# Fitting a minibinder to a putative pyridoxamine 5'-phosphate oxidase domain

A surface that mixes oily and charged side chains poses a double problem: a partner must cover the hydrocarbon without stranding polar groups away from water. Here that surface belongs to a pyridoxamine 5'-phosphate oxidase putative domain-containing protein from a Gammaproteobacteria bacterium. All structures and binding outcomes below are computed, not measured.

Target: MDNLSKKSAWNRQQLKKFLDSSKIPIRVSVLDGEYPLICSVWFEYLDGKLIIVSHQESKLAKTLVRQKKCGFEIASNDPPYRGVRGKADVVSELGTSEEILRRVIQRYLGETNQRLTSWLLSRVKHEMKFTLHPKWVTSWDYGERMEEAQS

Starting 68-residue binder: NNDEELLVIRDYTIRVTITEDGKEHVFDIPVRMPLIEARRKANAIPLGLAGLLLTEDSDDTVEVEVLQ

The binder's second strand runs along the target's Asn113, Arg115, Leu116 and Trp119. Its second helix meets the target's Trp42 and nearby leucines, and the following loop reaches the target's Lys59 and Lys62. Each trial modifies the best design so far, and substitutions always refer to the binder.

## 1. L49F, T55E and E56V

All told, the L49F, T55E and E56V variant is predicted to bind far more weakly. Phe49 keeps leucine's contacts with the target's Trp42 and Leu120 and adds Leu116. The loop, however, lets go: Glu55 leaves the target's His55 and Glu57, and uncharged Val56 cannot pair with its Lys59 and Lys62. These losses plausibly outweigh the extra packing.

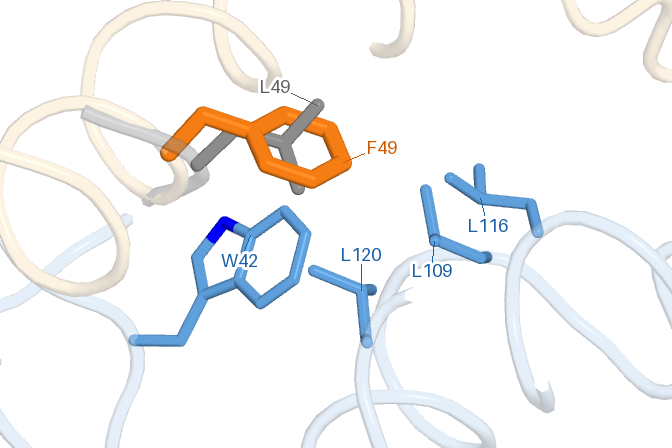
L49F beside the target's Trp42, Leu116 and Leu120, with the old side chain gray, the new one orange and target residues blue. Each close-up shows one of several predicted models, with close polar atoms joined by dashes; the text goes by what most predictions agree on, which may be fewer bonds.

## 2. R40K, L52K and L53A

With R40K, L52K and L53A, the binder is predicted to bind less tightly. Leu52 nestles among the target's Trp42, Val53, Leu101 and Glu127, whereas lysine retains only Leu101. Ala53 gives up leucine's packing on the target's Trp119, Leu120 and Arg123, and Lys40 loses the salt bridge to its Asp78. Any of these could contribute.

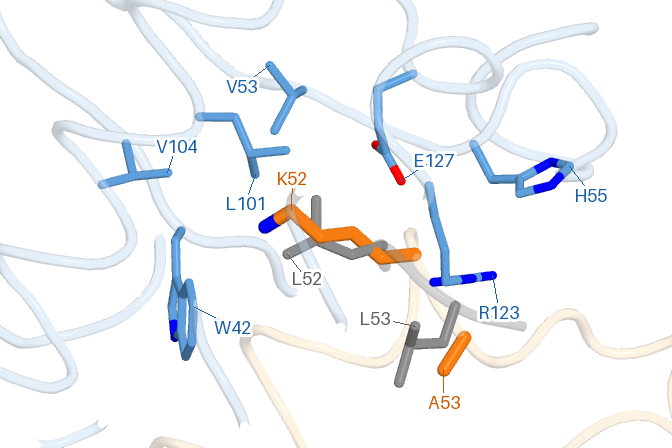
L52K and L53A near the target's Trp42, Leu101 and Arg123.

## 3. F27I, L53N and E56Q

Predicted binding strength for F27I, L53N and E56Q is lower. Ile27 preserves the strand's packing, but polar Asn53 leaves the target's Trp119 and Leu120. Gln56 trades the salt bridges for a hydrogen bond to the target's Lys62. The whole binder also shifts, blurring individual effects.

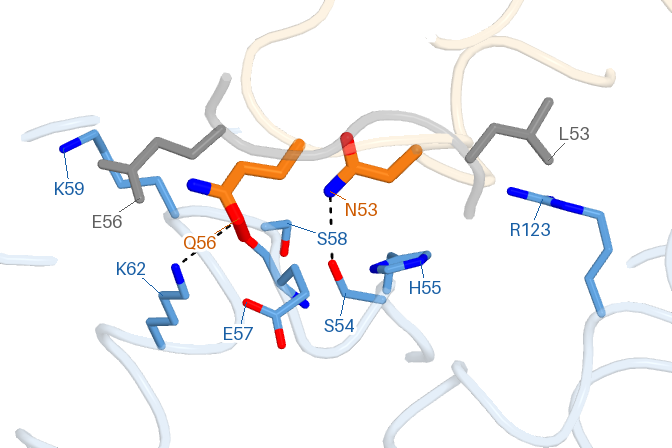
E56Q and L53N near the target's His55, Lys59 and Lys62.

## 4. P30K and L52F

With P30K and L52F, the modelled association deteriorates. Position 30 only grazes the target's Thr112, before and after. Phe52 keeps leucine's partners and also reaches the target's Ile105, so lost contacts are not the explanation. The ring may fit awkwardly, or proline's rigidity may be missed.

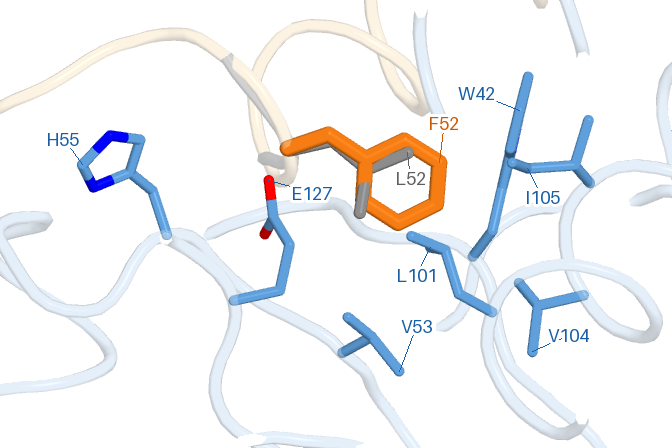
L52F among the target's Trp42, Val53, Leu101 and Ile105.

## 5. H25R

The H25R variant is predicted to bind more strongly and becomes the best design so far. Like histidine, arginine lies against the target's Trp119, where its flat, cationic tip may suit the aromatic face. Elsewhere, the binder's Ala44 gains a backbone hydrogen bond to the target's Trp42, while the binder's Glu20 stops packing on that Trp119 ring.

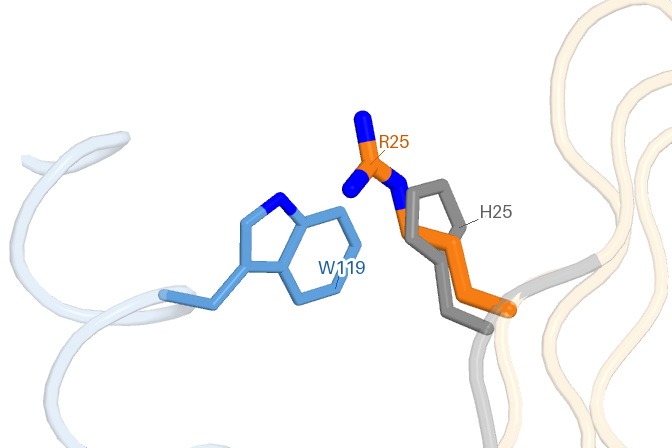
H25R beside the target's Trp119.

## 6. E20V, I29L and I36K

Together, E20V, I29L and I36K give tighter predicted binding, and all are carried forward. Leu29 adds the target's Thr112 to its existing contact with Asn113, which the binder's Phe27 now touches too. Val20 surrenders a salt bridge to the target's Arg123, and position 36 has no steady partner. Closer strand packing is a plausible, unisolated cause.

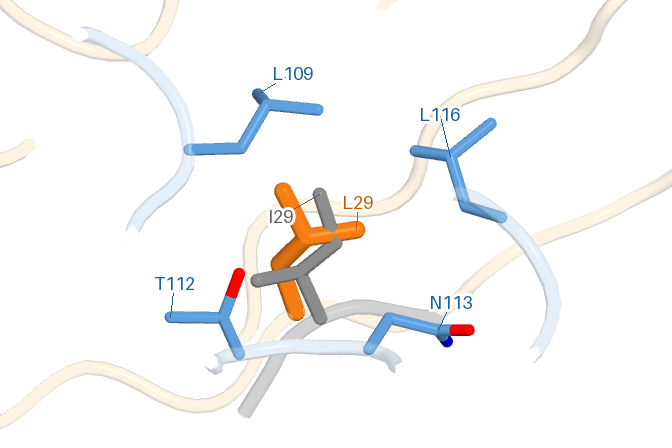
I29L near the target's Thr112 and Asn113.

## 7. F27L, L29I and E56L

Predicted affinity for F27L, L29I and E56L is far lower. Of phenylalanine's target partners, Asn113, Arg115, Leu116 and Trp119, Leu27 keeps only Leu116. Ile29 loses the target's Thr112, and Leu56 abandons its lysines. New packing by the binder's Leu54 apparently cannot compensate for loosening both strand and loop.

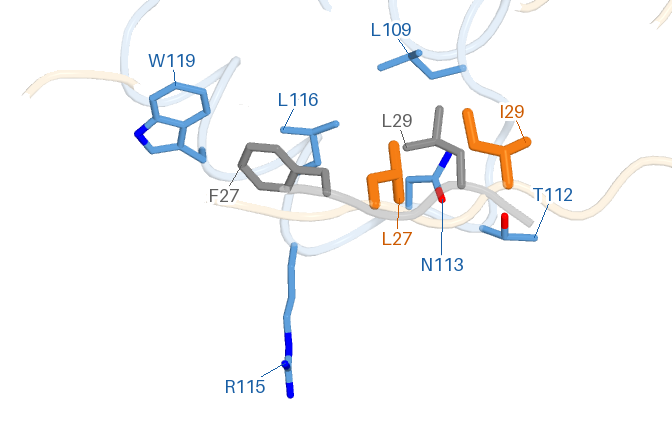
F27L and L29I near the target's Thr112, Asn113, Leu116 and Trp119.

## 8. R25I, F27L and L49M

With R25I, F27L and L49M, the computed association deteriorates sharply. Ile25 still touches the target's Trp119, though without a positive charge, and Leu27 this time loses only its Asn113. Met49 exchanges the target's Trp42 and Leu120 for Leu116. Hydrophobicity alone seems insufficient, and shape probably matters too.

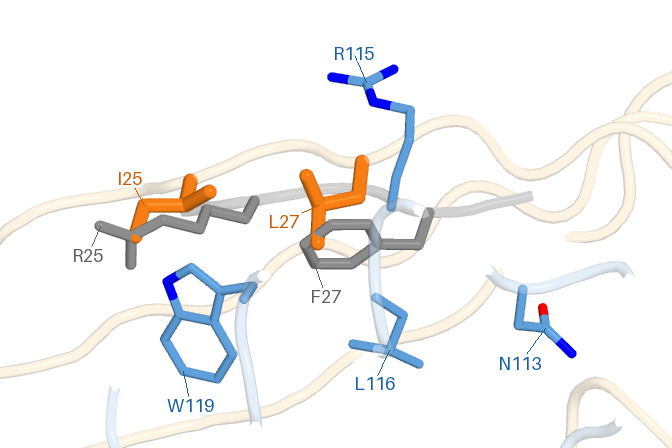
F27L and R25I near the target's Arg115, Leu116 and Trp119.

## 9. K36L

The K36L variant is predicted to bind no differently and is not kept. Neither side chain steadily touches the target, which probably explains the tolerance. The backbone hydrogen bond from the binder's Ala44 disappears without evident cost.

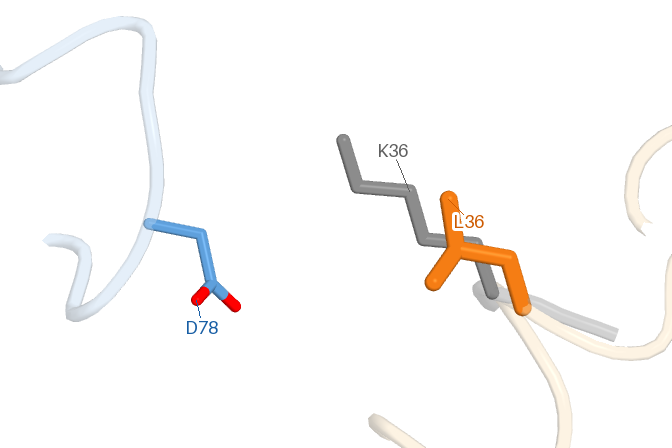
K36L with the target's Asp78.

## 10. F27D and L49Y

The F27D and L49Y variant is expected to bind far less tightly. Asp27 forms a salt bridge with the target's Arg115 but forfeits packing on its Asn113 and Trp119. Tyr49 adds the target's Leu109 and Leu116, while the binder's Leu53 loses the target's Leu120. An exposed ion pair may be a poor replacement for an aromatic ring, and tyrosine may crowd its neighbours.

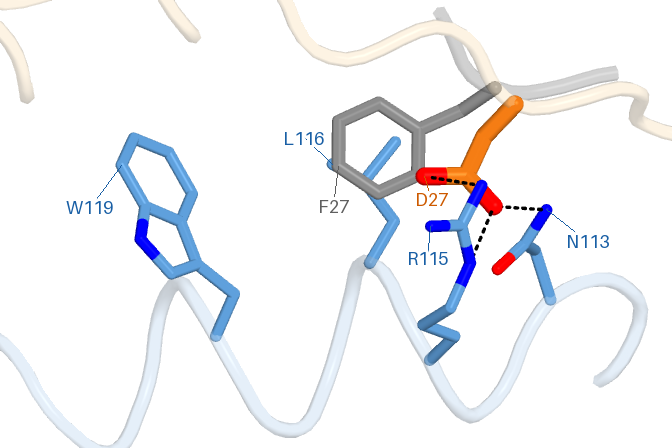
F27D near the target's Arg115, Leu116 and Trp119.

## 11. R40Y, L47V and L53F

Computed binding strength for R40Y, L47V and L53F is much lower. Val47 still packs on the target's Pro25 and Ser40, but Tyr40 cannot form the salt bridge with its Asp78. Phe53, although larger than leucine, keeps the target's Leu120 while losing Trp119 and Arg123, suggesting a poorer fit.

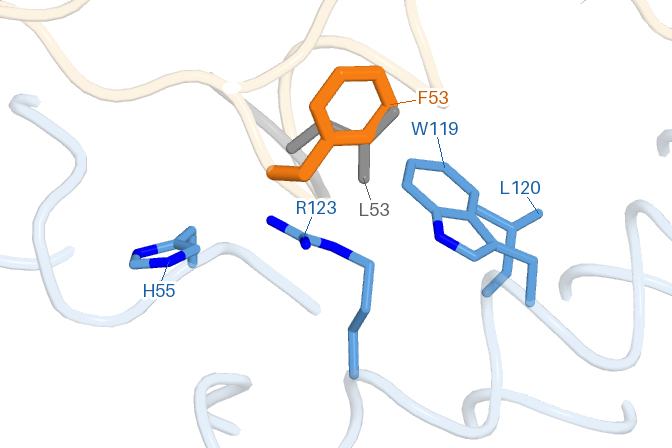
L53F near the target's Trp119, Leu120 and Arg123.

## 12. L52N

With L52N alone, the predicted association weakens greatly. Asparagine touches the target's Val41 and Trp42 but loses Val53, Leu101 and Glu127. A shorter, polar side chain probably underfills this largely oily pocket and is costly to strip of water.

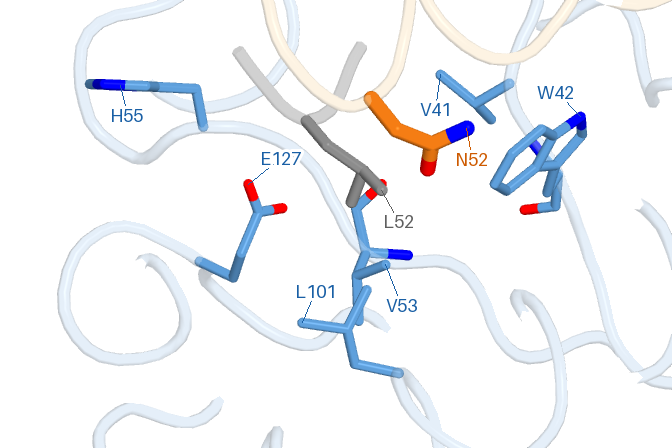
L52N among the target's Val41, Trp42, Val53 and Leu101.

## 13. L49E

The L49E variant is predicted to bind more weakly. Leucine packs on the target's Trp42 and Leu120, whereas glutamate merely brushes its Ser58. This hydrophobic patch presumably offers a carboxylate nothing in return for lost hydration.

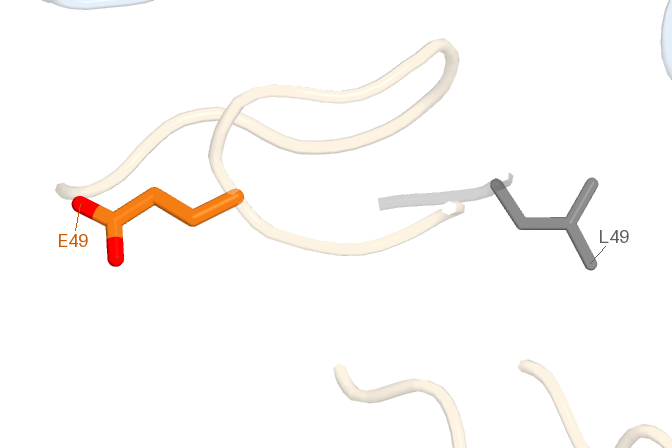
L49E, with the old binder laid onto the new pose and no target residue close enough to draw.

## 14. R25K, I45Y and T55V

With R25K, I45Y and T55V, the binder is expected to hold the target less tightly. Each position keeps its target partners: Trp119 for Lys25, Leu109 for Tyr45, and His55 and Glu57 for Val55. Elsewhere, hydrogen bonds to the target's Asn113 and Tyr108 vanish and one to its Lys59 appears. The contacts single out no culprit.

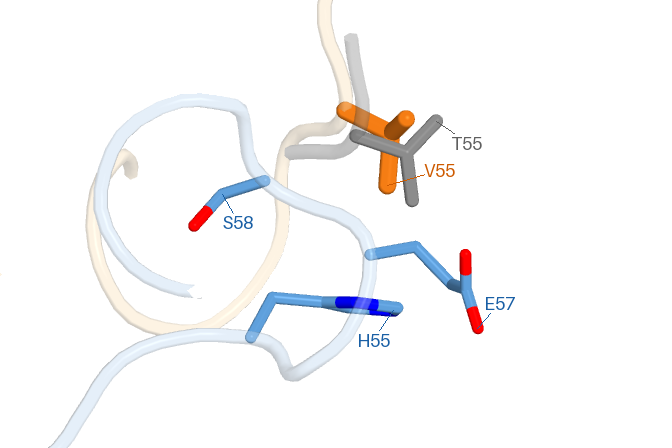
T55V beside the target's His55, Glu57 and Ser58.

## 15. G48Y

Modelled binding strength for G48Y is lower. Glycine only skims the target's Trp42, whereas tyrosine packs on its Pro25, Trp42 and Tyr108 and hydrogen-bonds to the backbone of its Lys23. Yet the binder's Phe27, Lys41 and Ala44 each lose contact, suggesting that the bulky ring disturbs the surrounding fit.

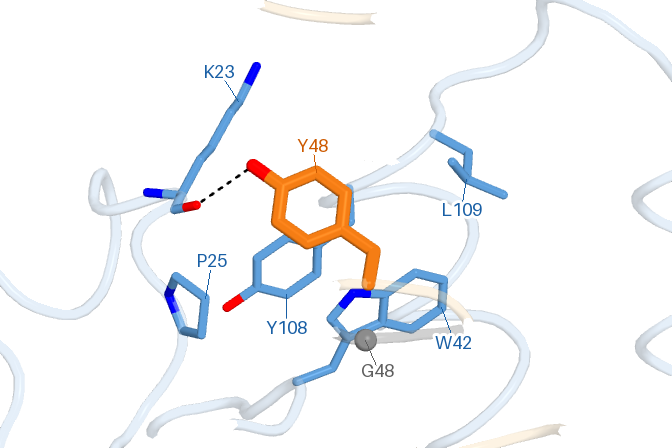
G48Y among the target's Lys23, Pro25, Trp42 and Tyr108.

## 16. R25I, K36T and L53Y

With R25I, K36T and L53Y, the predicted association deteriorates markedly. Ile25 hardly reaches the target's Trp119, Tyr53 loses its Leu120, and Thr36 remains without a partner. The binder's Glu56 also loses its salt bridge to the target's Lys62. The changes at 25 and 53 are the likelier causes.

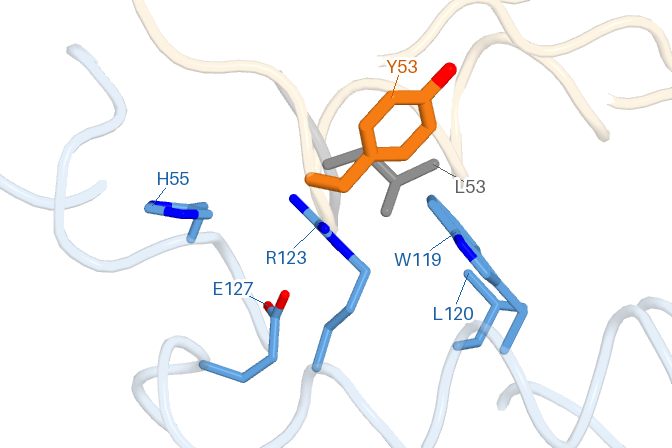
L53Y near the target's Trp119, Leu120 and Arg123.

## 17. V26I and K41M

All told, the V26I and K41M variant is predicted to bind more strongly, and both substitutions are kept. Position 26 retains its backbone hydrogen bond to the target's Arg115. Met41 exchanges lysine's hydrogen bond to the backbone of the target's Tyr108 for packing on its Leu109. An uncharged chain may suit that oily neighbour, although Ile26 could also contribute.

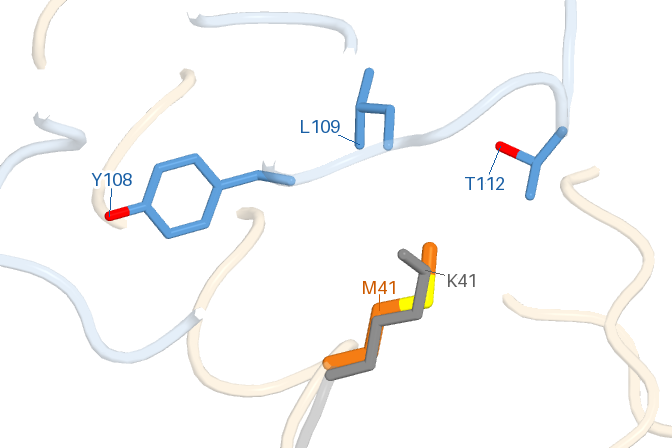
K41M near the target's Tyr108, Leu109 and Thr112.

## 18. D28F

The D28F variant is expected to bind about as tightly and is not adopted. Position 28 hydrogen-bonds to the target's Asn113 through its own backbone, which probably explains why so different a side chain matters little.

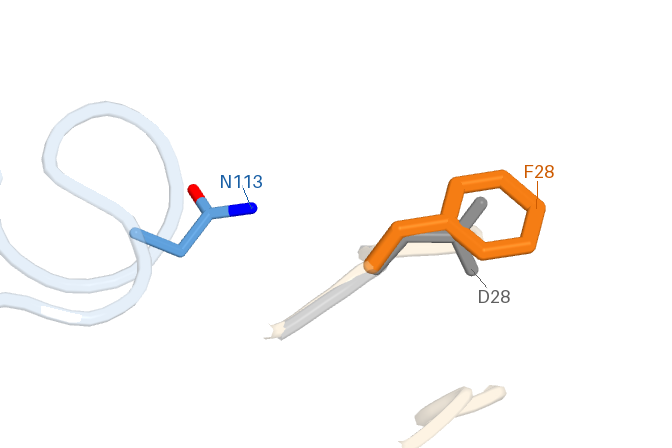
D28F beside the target's Asn113.

## 19. I18V, L29I and L54F

Predicted binding strength for I18V, L29I and L54F is level with the best design so far, which stands. Val18 still packs on the target's Trp119, and Phe54, like leucine, only grazes its His55 and Ser58. Ile29 loses the target's Thr112, and the binder's Phe27 and Asp28 lose its Asn113, so these contacts appear dispensable here.

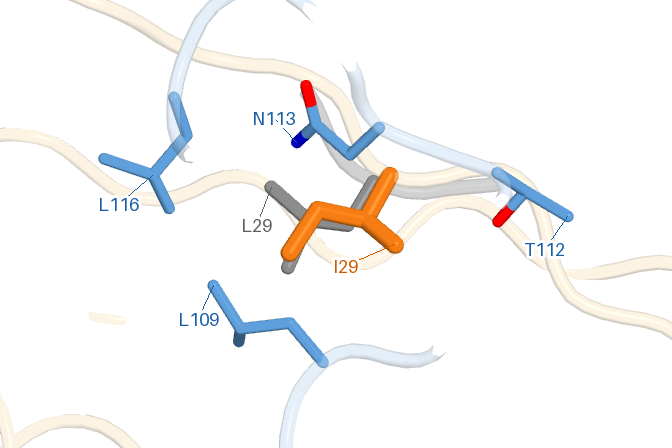
L29I near the target's Thr112 and Asn113.

## What the target asks of a binder

The best design overall comes from trial 17 and carries E20V, H25R, V26I, I29L, I36K and K41M. Its interface is modelled with confidence, and it is predicted to bind far more strongly than the starting design.

Final binder: NNDEELLVIRDYTIRVTITVDGKERIFDLPVRMPLKEARRMANAIPLGLAGLLLTEDSDDTVEVEVLQ

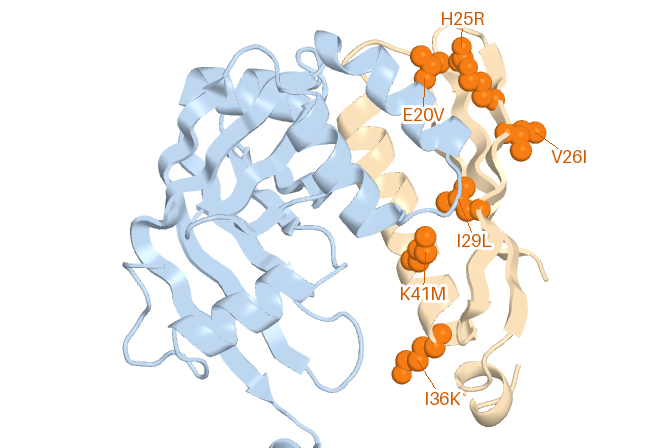
The final complex, with the target pale blue, the binder pale orange and side chains that differ from the start as orange spheres.

The predictions favor leucines at binder positions 49, 52 and 53, covering the target's Trp42, Val53, Leu101, Trp119 and Leu120. Single substitutions argue against glutamate at 49 and asparagine at 52. Larger aromatic replacements of these leucines also fare worse, although always in combination with other changes.

On the binder's strand, the predictions favor Arg25 against the target's Trp119 and, on evidence from combined substitutions, Phe27 across its Arg115, Leu116 and Trp119. Similarly combined evidence supports the binder's Met41 beside the target's Leu109, Arg40 opposite its Asp78, and Glu56 opposite its Lys59 and Lys62. Binder positions 28 and 36 tolerate the changes tried, while 48 seems best left small. What to avoid is polarity in the oily centre, loss of the loop's charge pairing, and bulk that gains contacts at its neighbours' expense.